# Designing a nanobody against the strand edge of CheW

The surface this nanobody covers on chemotaxis protein CheW from Hyellaceae combines an exposed strand edge, a neighboring hydrophobic patch and a rim of charged residues.

Target sequence: MASNLSIKSGETALFYGNAKPAPPDQPSSDSTLAQQQQFLRLNISPETVALLPIKEISEVLNISTEQITPMPYMSPWIMGTHNWQGNILWLIDLGYLIGLQPLGQQVSASSYTAAILQFRFPNSNQAVGVVVNQVGNIERLNINSIQPPSLSPDNKELAKLLQGYWLKSEQELLAVLKPDALVQAISQPKN

Starting nanobody: QVQLAESGGGLVQPGGSLRLSCSASGGFSSIILSGWYRQAPGKQRELVASILRGVPTVTNYADSVKGRFTISRDNVEKRVYLEMNNLKPEDTAVYYCNAENKYDDYWGQGTQVTVSS

Folding the sequences together gives this model.
């Protein structure tokens, strides 16, 4: 259950962490550029935006439903596969993985955007794409500003998918995804 | 090893236009994120624009240049461009091309842009 990942600007109570976000530990003018990294905004729903580190992305790709080969008997967030540059691209419904409704039940686009993750297994021609309705712009942030997720019984499974949270403004708190956990979602399908 | 080379800087009057170009030797196809940064005297280097590999086009612009500057990536010419329109004196800076692949971060030597009335 991850319906409480609906992250809106300024609504920190939705994270179940109860602790208010701390100020960034120390924005340092001495190392500001070296500690700034770029992240892709993933617009999962109007209320839910997540960030994915650009260093972990191979590219973004528009993909239509007709390009997805369904894989029955896999975990429900696995939409299927696509042939990407001669590789098997596994497509994960990111919203569904985190507990939102499946993309196919939302009012739909005939196409989606996949953010293709770097896949580091030697001798593998497989890749993982996390699929959302739209990607947004690139965010640039100081990595020291990412606050660890608060762990509680209500958000334990969601927290496993997160590096932490970033407070962009008083009204916008963004979840920062952990790419390794997303890759694990295809290697542990559920019956 | 990727090496970046900028061109297109120069002196221009306010309201004028310039097009910066960045070429990458030895690895353009491996570049995932490209961008332009600038540094004015006495100021920190700041991001001007960045562009992610792939479709749809995903970009970022500094607020001060939105609507005036356009970043683009041309995979046929193997170049990243910055079209700068309606230039203002505060755009005066050294402009640096930046490129990232999975492991490494590359910078050009910079090109001077001067906007003077």
């Amino acid at each position: 259950m991850a319906s409480n990942l609906s992250i809106k600007s300024g609504e920190t109570a939705l994270f179940y962490g109860n602790a208010k976000p701390a100020p960034p530990d120390q924005p340092s003018s001495d190392s500001t550029l070296a500690q700034q990294q770029q992240f892709l905004r993933l617009n999962i729903s109007p209320e839910t935006v997540a960030l994915l580190p650009i260093k972990e992305i191979s590219e973004v790709l528009n993909i239509s439903t007709e390009q997805i080969t369904p894989m029955p008997y896999m975990s429900p967030w696995i939409m299927g596969t696509h042939n990407w540059q001669g590789n098997i691209l596994w497509l994960i419904d990111l919203g569904y993985l985190i507990g939102l409704q499946p993309l196919g039940q939302q009012v739909s686009a005939s196409s989606y955007t996949a953010a293709i993750l770097q896949f580091r297994f030697p001798n593998s021609n497989q890749a993982v794409g996390v699929v959302v309705n739209q990607v947004g712009n690139i965010e640039r942030l100081n990595i020291n500003s990412i606050q660890p997720p608060s762990l509680s019984p209500d958000n334990k499974e969601l927290a496993k998918l997160l590096q932490g949270y970033w407070l962009k403004s008083e009204q916008e708190l963004l979840a920062v995804l952990k790419p390794d956990a997303l890759v694990q979602a295809i290697s542990q399908p559920k019956n | 090893q990727v090496q970046l080379a900028e061109s297109g800087g120069g002196l221009v009057q306010p309201g004028g236009s310039l097009r910066l170009s960045c070429s990458a030797s030895g690895g353009f196809s491996s570049i995932i994120l490209s961008g332009w940064y600038r540094q004015a005297p006495g100021k920190q280097r700041e991001l001007v624009a960045s562009i992610l590999r792939g479709v749809p086009t995903v970009t970022n612009y500094a607020d001060s240049v939105k609507g005036r500057f356009t970043i683009s990536r041309d995979n046929v010419e193997k170049r990243v461009y910055l079209e700068m329109n309606n230039l203002k004196p505060e755009d005066t800076a050294v402009y640096y091309c930046n490129a990232e692949n999975k492991y490494d971060d590359y910078w050009g030597q910079g090109t001077q842009v001067t906007v003077s009335s």

All structures and binding outcomes here are computed predictions, not measurements. Numbering is sequential along each chain and follows no antibody scheme.

Initially, the binder's CDR2 hydrogen-bonds to the backbone of target V60, L61 and N62, while binder L33, L52 and V58 cover target Q38, L40, I54 and I138. Each step mutates the parent sequence, meaning the best design so far, and is compared with it.

## The CDR loops and their target neighbors

Step 1 is Y103F, in CDR3, and predicted recognition of the target is poorer than in the parent sequence. The mutation removes a hydroxyl, but neither ring makes steady contact with CheW, so the contacts do not explain the loss. Y103 stays.

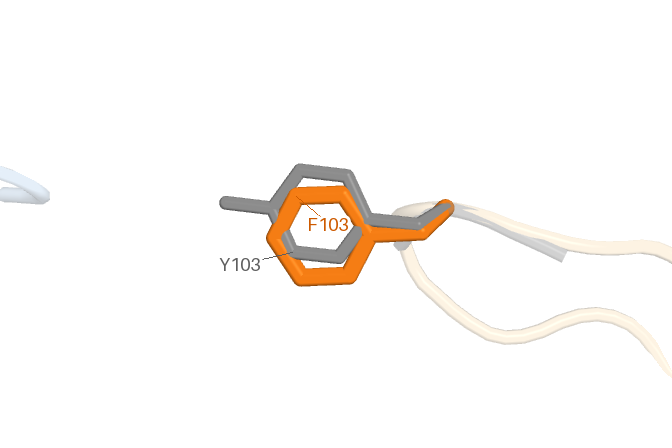
Y103F, with the old side chain gray and the new one orange; target residues, blue in these close-ups, are too distant to appear. Dashes in these pictures mark polar contacts in a single prediction; only those that persist from model to model count as bonds in the text.

Step 2 places L33F+R53K in CDR1 and CDR2, which unfavorably shifts predicted binding. Binder L33 lies against target Q38 and I54, whereas the larger phenylalanine meets Q38 and I138. K53 still touches target E59 but lacks arginine's hydrogen bonds to the S58 and V60 backbone. The binder repositions, and the loss cannot be assigned to either mutation alone. Neither is kept.

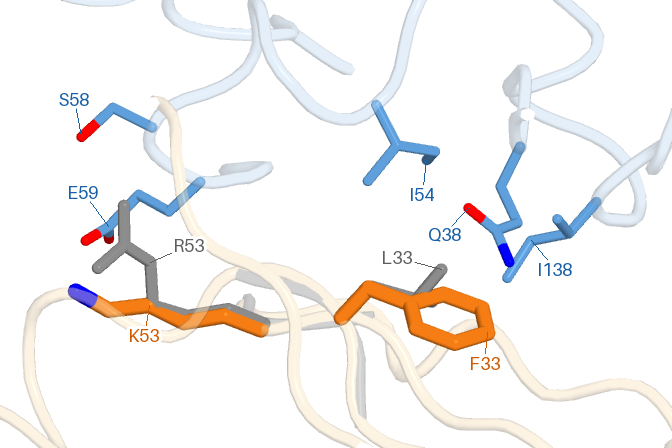
L33F+R53K with target Q38, I54, S58, E59 and I138.

In step 3, the computed outcome for I32P+S50L is a gain. In CDR1, proline retains isoleucine's contacts with target I57 and S58. In CDR2, leucine replaces serine's hydrogen bond to target Q38 with close packing, plausibly suiting the edge of a hydrophobic patch. Binder K102 also gains a salt bridge to target E56, although some CDR2 contacts lapse. The pair enters the parent sequence with shared credit.

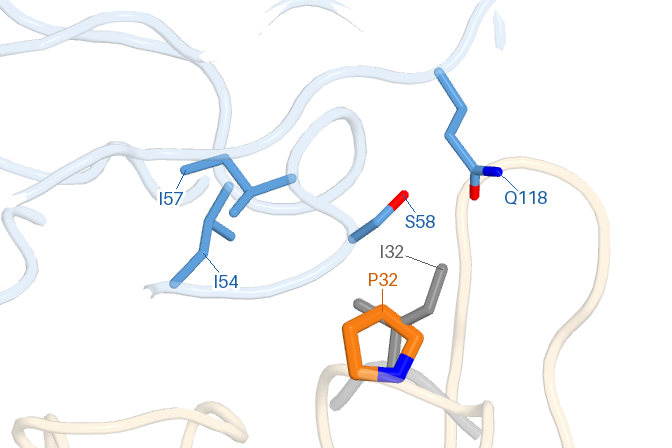
I32P with target I54, I57, S58 and Q118.

Step 4 gives the CDR2 variant R53H+P56L, predicted to be a far worse binder. Binder R53 forms a salt bridge with target E59, and P56 grazes V60, N62, T113 and V135. Histidine is shorter and mostly neutral, while leucine removes proline's backbone constraint. Either could unsettle the loop, but the variant has no reliable modelled placement to inspect. It is discarded.

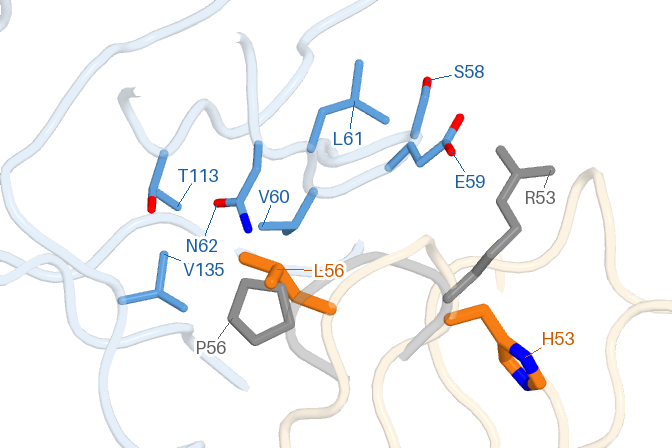
R53H+P56L with target S58, E59, V60, L61, N62, T113 and V135.

## The charged rim

Carrying E100R, in step 5, the binder is predicted to be much weaker. This CDR3 glutamate forms a salt bridge with target K20. Arginine instead hydrogen-bonds to Q38, and binder D105 also loses touch with K20. Reversing the charge beside a lysine probably costs more than the new bond returns, so E100 stays.

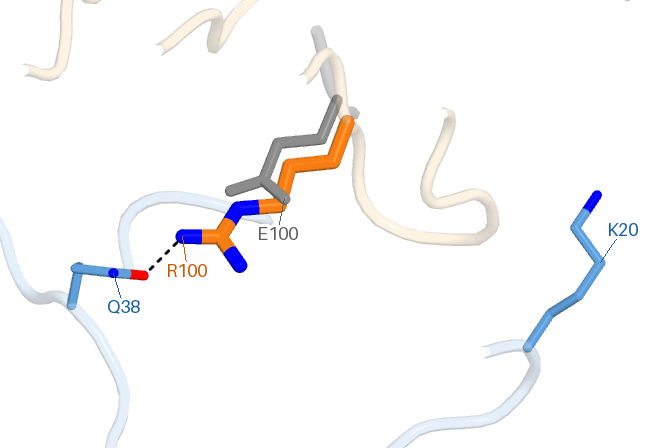
E100R with target K20 and Q38.

The thing to know about step 6, R53K alone, is that it strengthens the modelled interaction. Lysine gives up the hydrogen bond to the target S58 backbone but retains the E59 salt bridge and backbone pairing with V60. The binder shifts, bringing its V58 against target N137 and pairing its T59 backbone with target I138. Lysine may permit this fit while preserving the charge. It joins the parent sequence, and its success points to L33F, or the combination, as the problem in step 2.

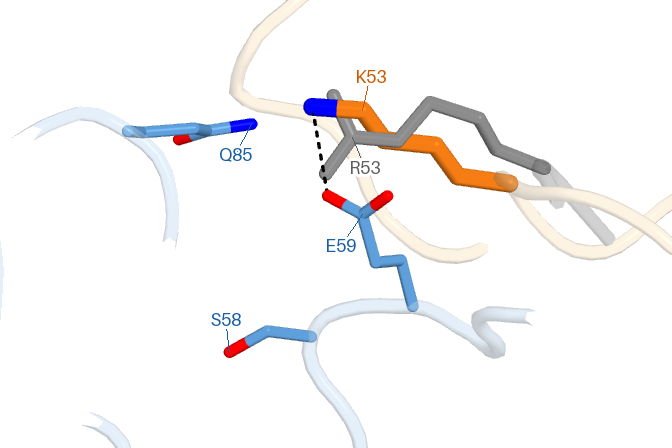
R53K with target S58, E59 and Q85.

## The hydrophobic patch

In the L33I+G54T variant of step 7, predicted recognition is far poorer. Isoleucine, which branches nearer the backbone, keeps target I54 but exchanges Q38 for K55. In CDR2, glycine only brushes target E59 and V60, while threonine presses against V60. Binder V55 loses its backbone pairing with that residue, suggesting a disturbed strand edge, though either mutation could be responsible. Both are dropped.

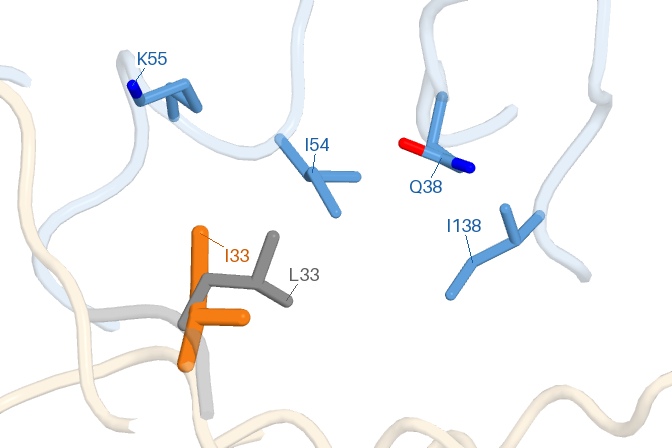
L33I with target Q38, I54, K55 and I138.

Step 8 introduces L33Q+L52W, which shifts predicted binding sharply for the worse. Both binder leucines touch target I54, with L33 also reaching Q38 and CDR2's L52 reaching L40. No dependable arrangement emerges for the variant. Making one side chain polar and the other much bulkier plausibly spoils their shared fit, and the leucines remain.

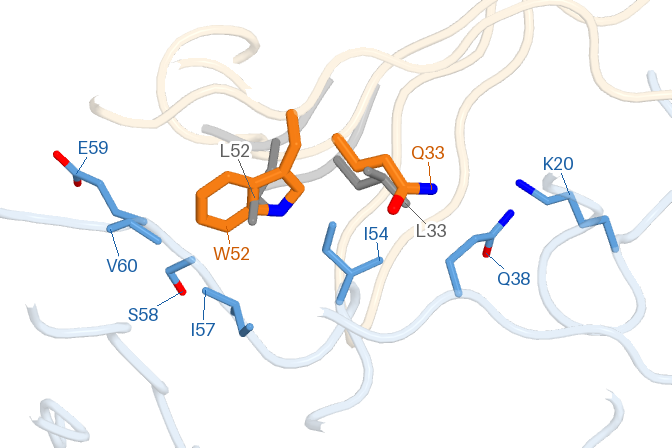
L33Q+L52W with target K20, Q38, I54, I57, S58, E59 and V60.

For L33Y, in step 9, the computed outcome is a loss. Tyrosine leaves target Q38, lies against I54 and K55, and hydrogen-bonds to the I54 and I57 backbone. However, the binder moves, losing its contacts from L47 to target R140, V58 to N137 and T59 to I138. The ring seems to gain local bonds at the expense of the wider fit, so it is rejected.

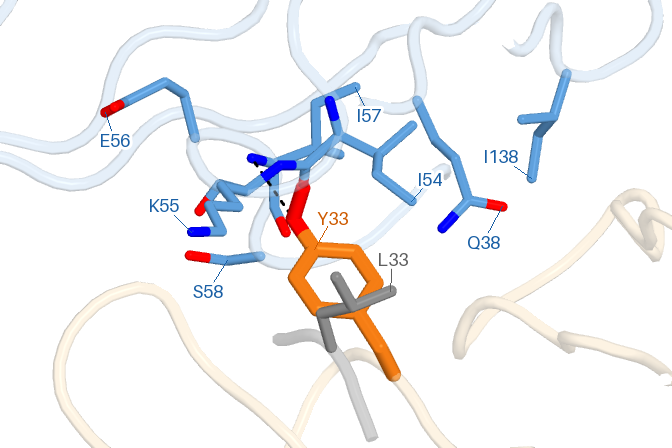
L33Y with target Q38, I54, K55, E56, I57, S58 and I138.

Step 10 gives the CDR2 variant P56L+V58T, a worse binder in the prediction. Position 56 moves from target T113 to V60, and binder V55 loses its backbone bond with target N62. Threonine keeps valine's contacts with target N137 and I138 but loses L40, perhaps because a hydroxyl suits that nonpolar neighbor less than a methyl does. Neither mutation is kept.

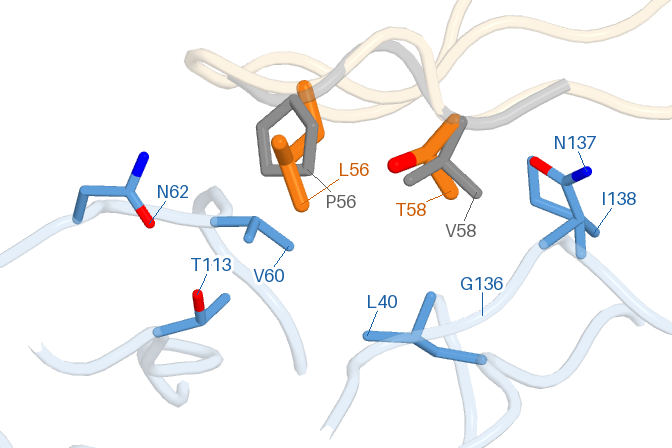
P56L+V58T with target L40, V60, N62, T113, G136, N137 and I138.

Carrying L33F+Y103R, in step 11, the binder is expected to be weaker. Phenylalanine retains target I54 but not Q38. Binder Y103 only skims target R120, and arginine finds no steady partner. The N137 and I138 contacts lost in step 9 disappear again, consistent with a ring at position 33 displacing CDR2, although Y103R may contribute. The parent sequence stands.

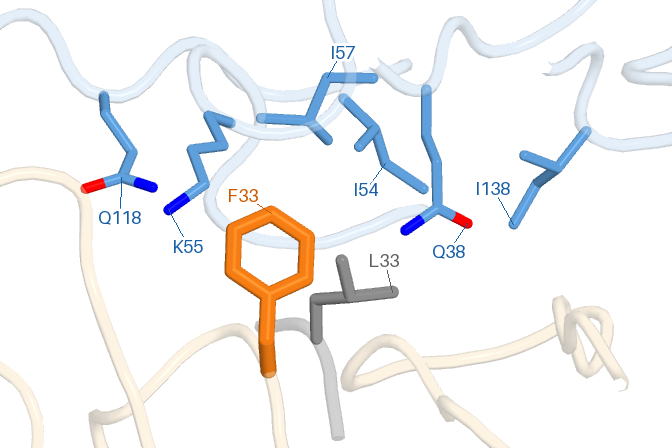
L33F with target Q38, I54, K55, I57, Q118 and I138.

Step 12, L52Y+V58I, greatly weakens the modelled interaction. The original binder side chains both touch target L40, with L52 extending to I54 and V58 to N137 and I138. Enlarging both may overfill this space, but without a trustworthy placement for the variant, that remains an inference. Both mutations are dropped.

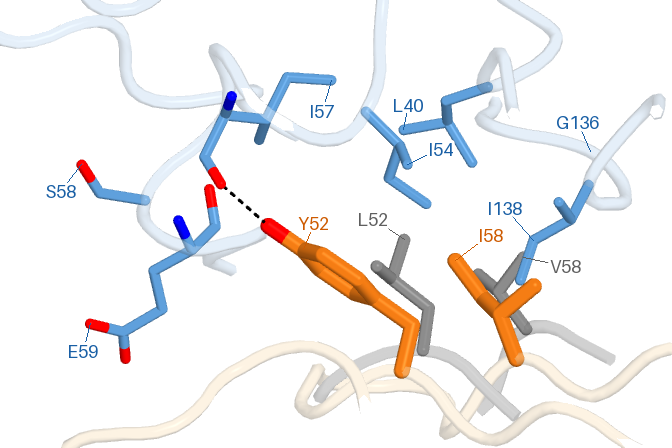
L52Y+V58I with target L40, I54, I57, S58, E59, G136 and I138.

## CDR3 and the strand edge

In step 13, the CDR3 variant E100L+K102E has poorer predicted recognition. Position 100 makes only glancing contacts, with target Q38 before and Q38 and K55 afterward. Glutamate at 102 forfeits lysine's salt bridge to target E56 and rests against Q118, while binder V58 and T59 lose contacts. Charge reversal near E56 is a plausible cause, though it is not isolated. Neither mutation carries forward.

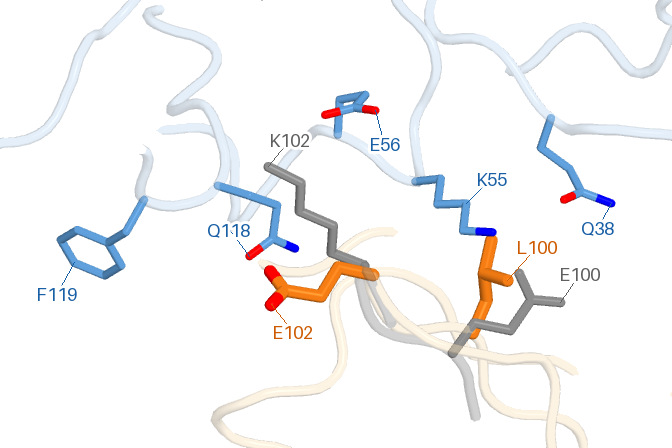
E100L+K102E with target Q38, K55, E56, Q118 and F119.

Step 14 places P32S+V55S in the parent sequence, favorably shifting predicted binding. S32 keeps proline's contact with target S58. In CDR2, S55 retains backbone pairing with target V60 and N62 and adds L61. Binder K102 also gains a hydrogen bond involving the backbone with target K55, and a contact with Q118. The more flexible serines may let the loops settle, and both are adopted without separate credit.

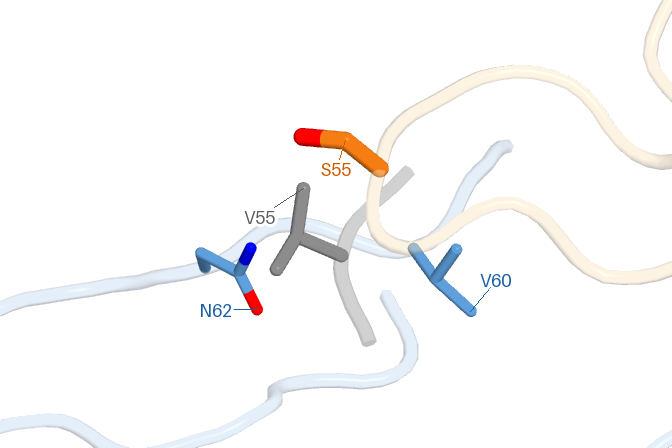
V55S with target V60 and N62.

For S55E+D104W, in step 15, the computed outcome is roughly a wash. E55 preserves the backbone bonds to target V60, L61 and N62, and CDR3 position 104 has no steady target contact as either aspartate or tryptophan. Binder K102 loses its bond to target K55. Neither new side chain finds an evident role, and the parent sequence is retained.

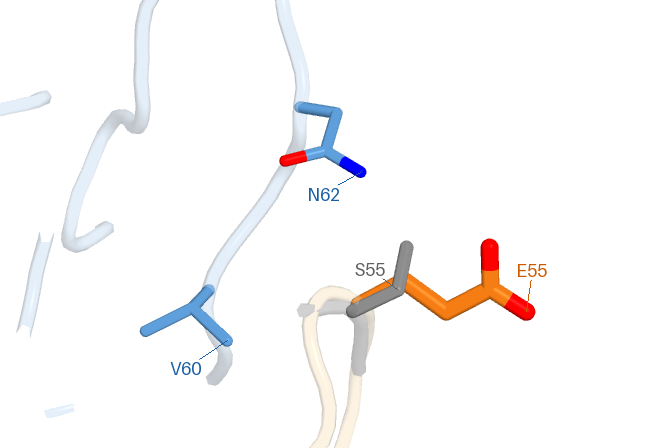
S55E with target V60 and N62.

Step 16 gives S55T, predicted to be about as good a binder as the parent sequence. Threonine keeps the same backbone pairing, although binder L52 loses target I54 and T59 loses its bond to N137. Position 55 probably tolerates these substitutions because it works through its main chain. Serine stays.

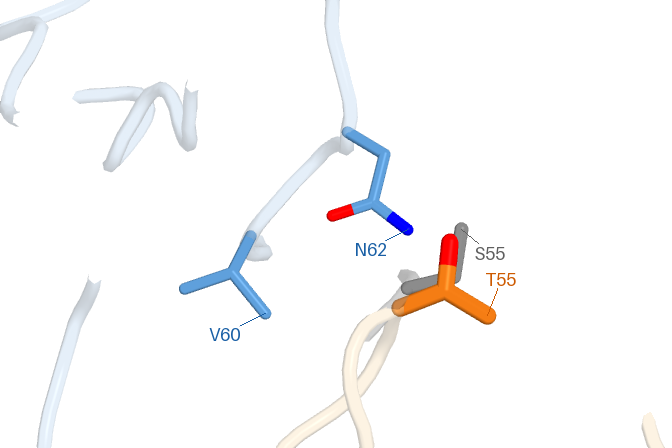
S55T with target V60 and N62.

## What the CheW surface asks of a binder

The best design comes from step 14 and differs from the start by I32S+S50L+R53K+V55S. Its interface is modelled with confidence, and its predicted binding is far better than that of the start.

Final nanobody: QVQLAESGGGLVQPGGSLRLSCSASGGFSSISLSGWYRQAPGKQRELVALILKGSPTVTNYADSVKGRFTISRDNVEKRVYLEMNNLKPEDTAVYYCNAENKYDDYWGQGTQVTVSS

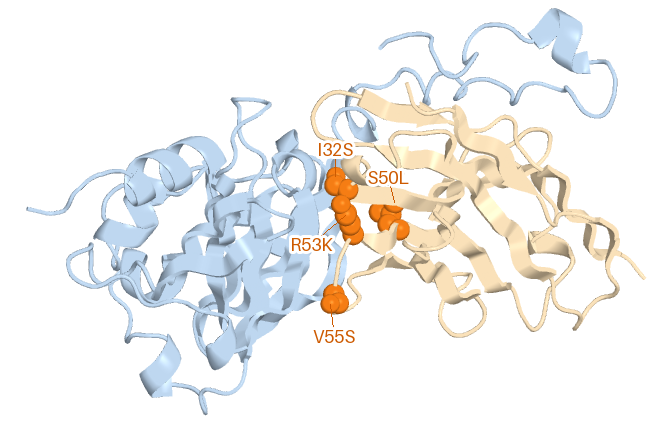
The final complex, with CheW pale blue, the nanobody pale orange and side chains that differ from the start as orange spheres.

The predictions favor a CDR2 backbone that pairs with target V60 through N62 at binder positions 53 and 55, and with target I138 at position 59. Serine, threonine and glutamate all fit at 55, while the best design keeps G54 and P56 in the loop and serine at 32.

Over target Q38, L40, I54 and I138, they favor moderately sized aliphatic side chains: binder L33, L50, L52 and V58. Around the rim they favor complementary charges, with binder K53 facing target E59, K102 facing E56, and E100 near K20 or, in the final model, K55. They also favor retaining binder Y103, for reasons the contacts do not reveal.

The changes to avoid, with the caveat that many are tested only in pairs, are aromatic rings at 33 or 52, polar replacements in the hydrophobic patch, and charge reversals at 100 or 102.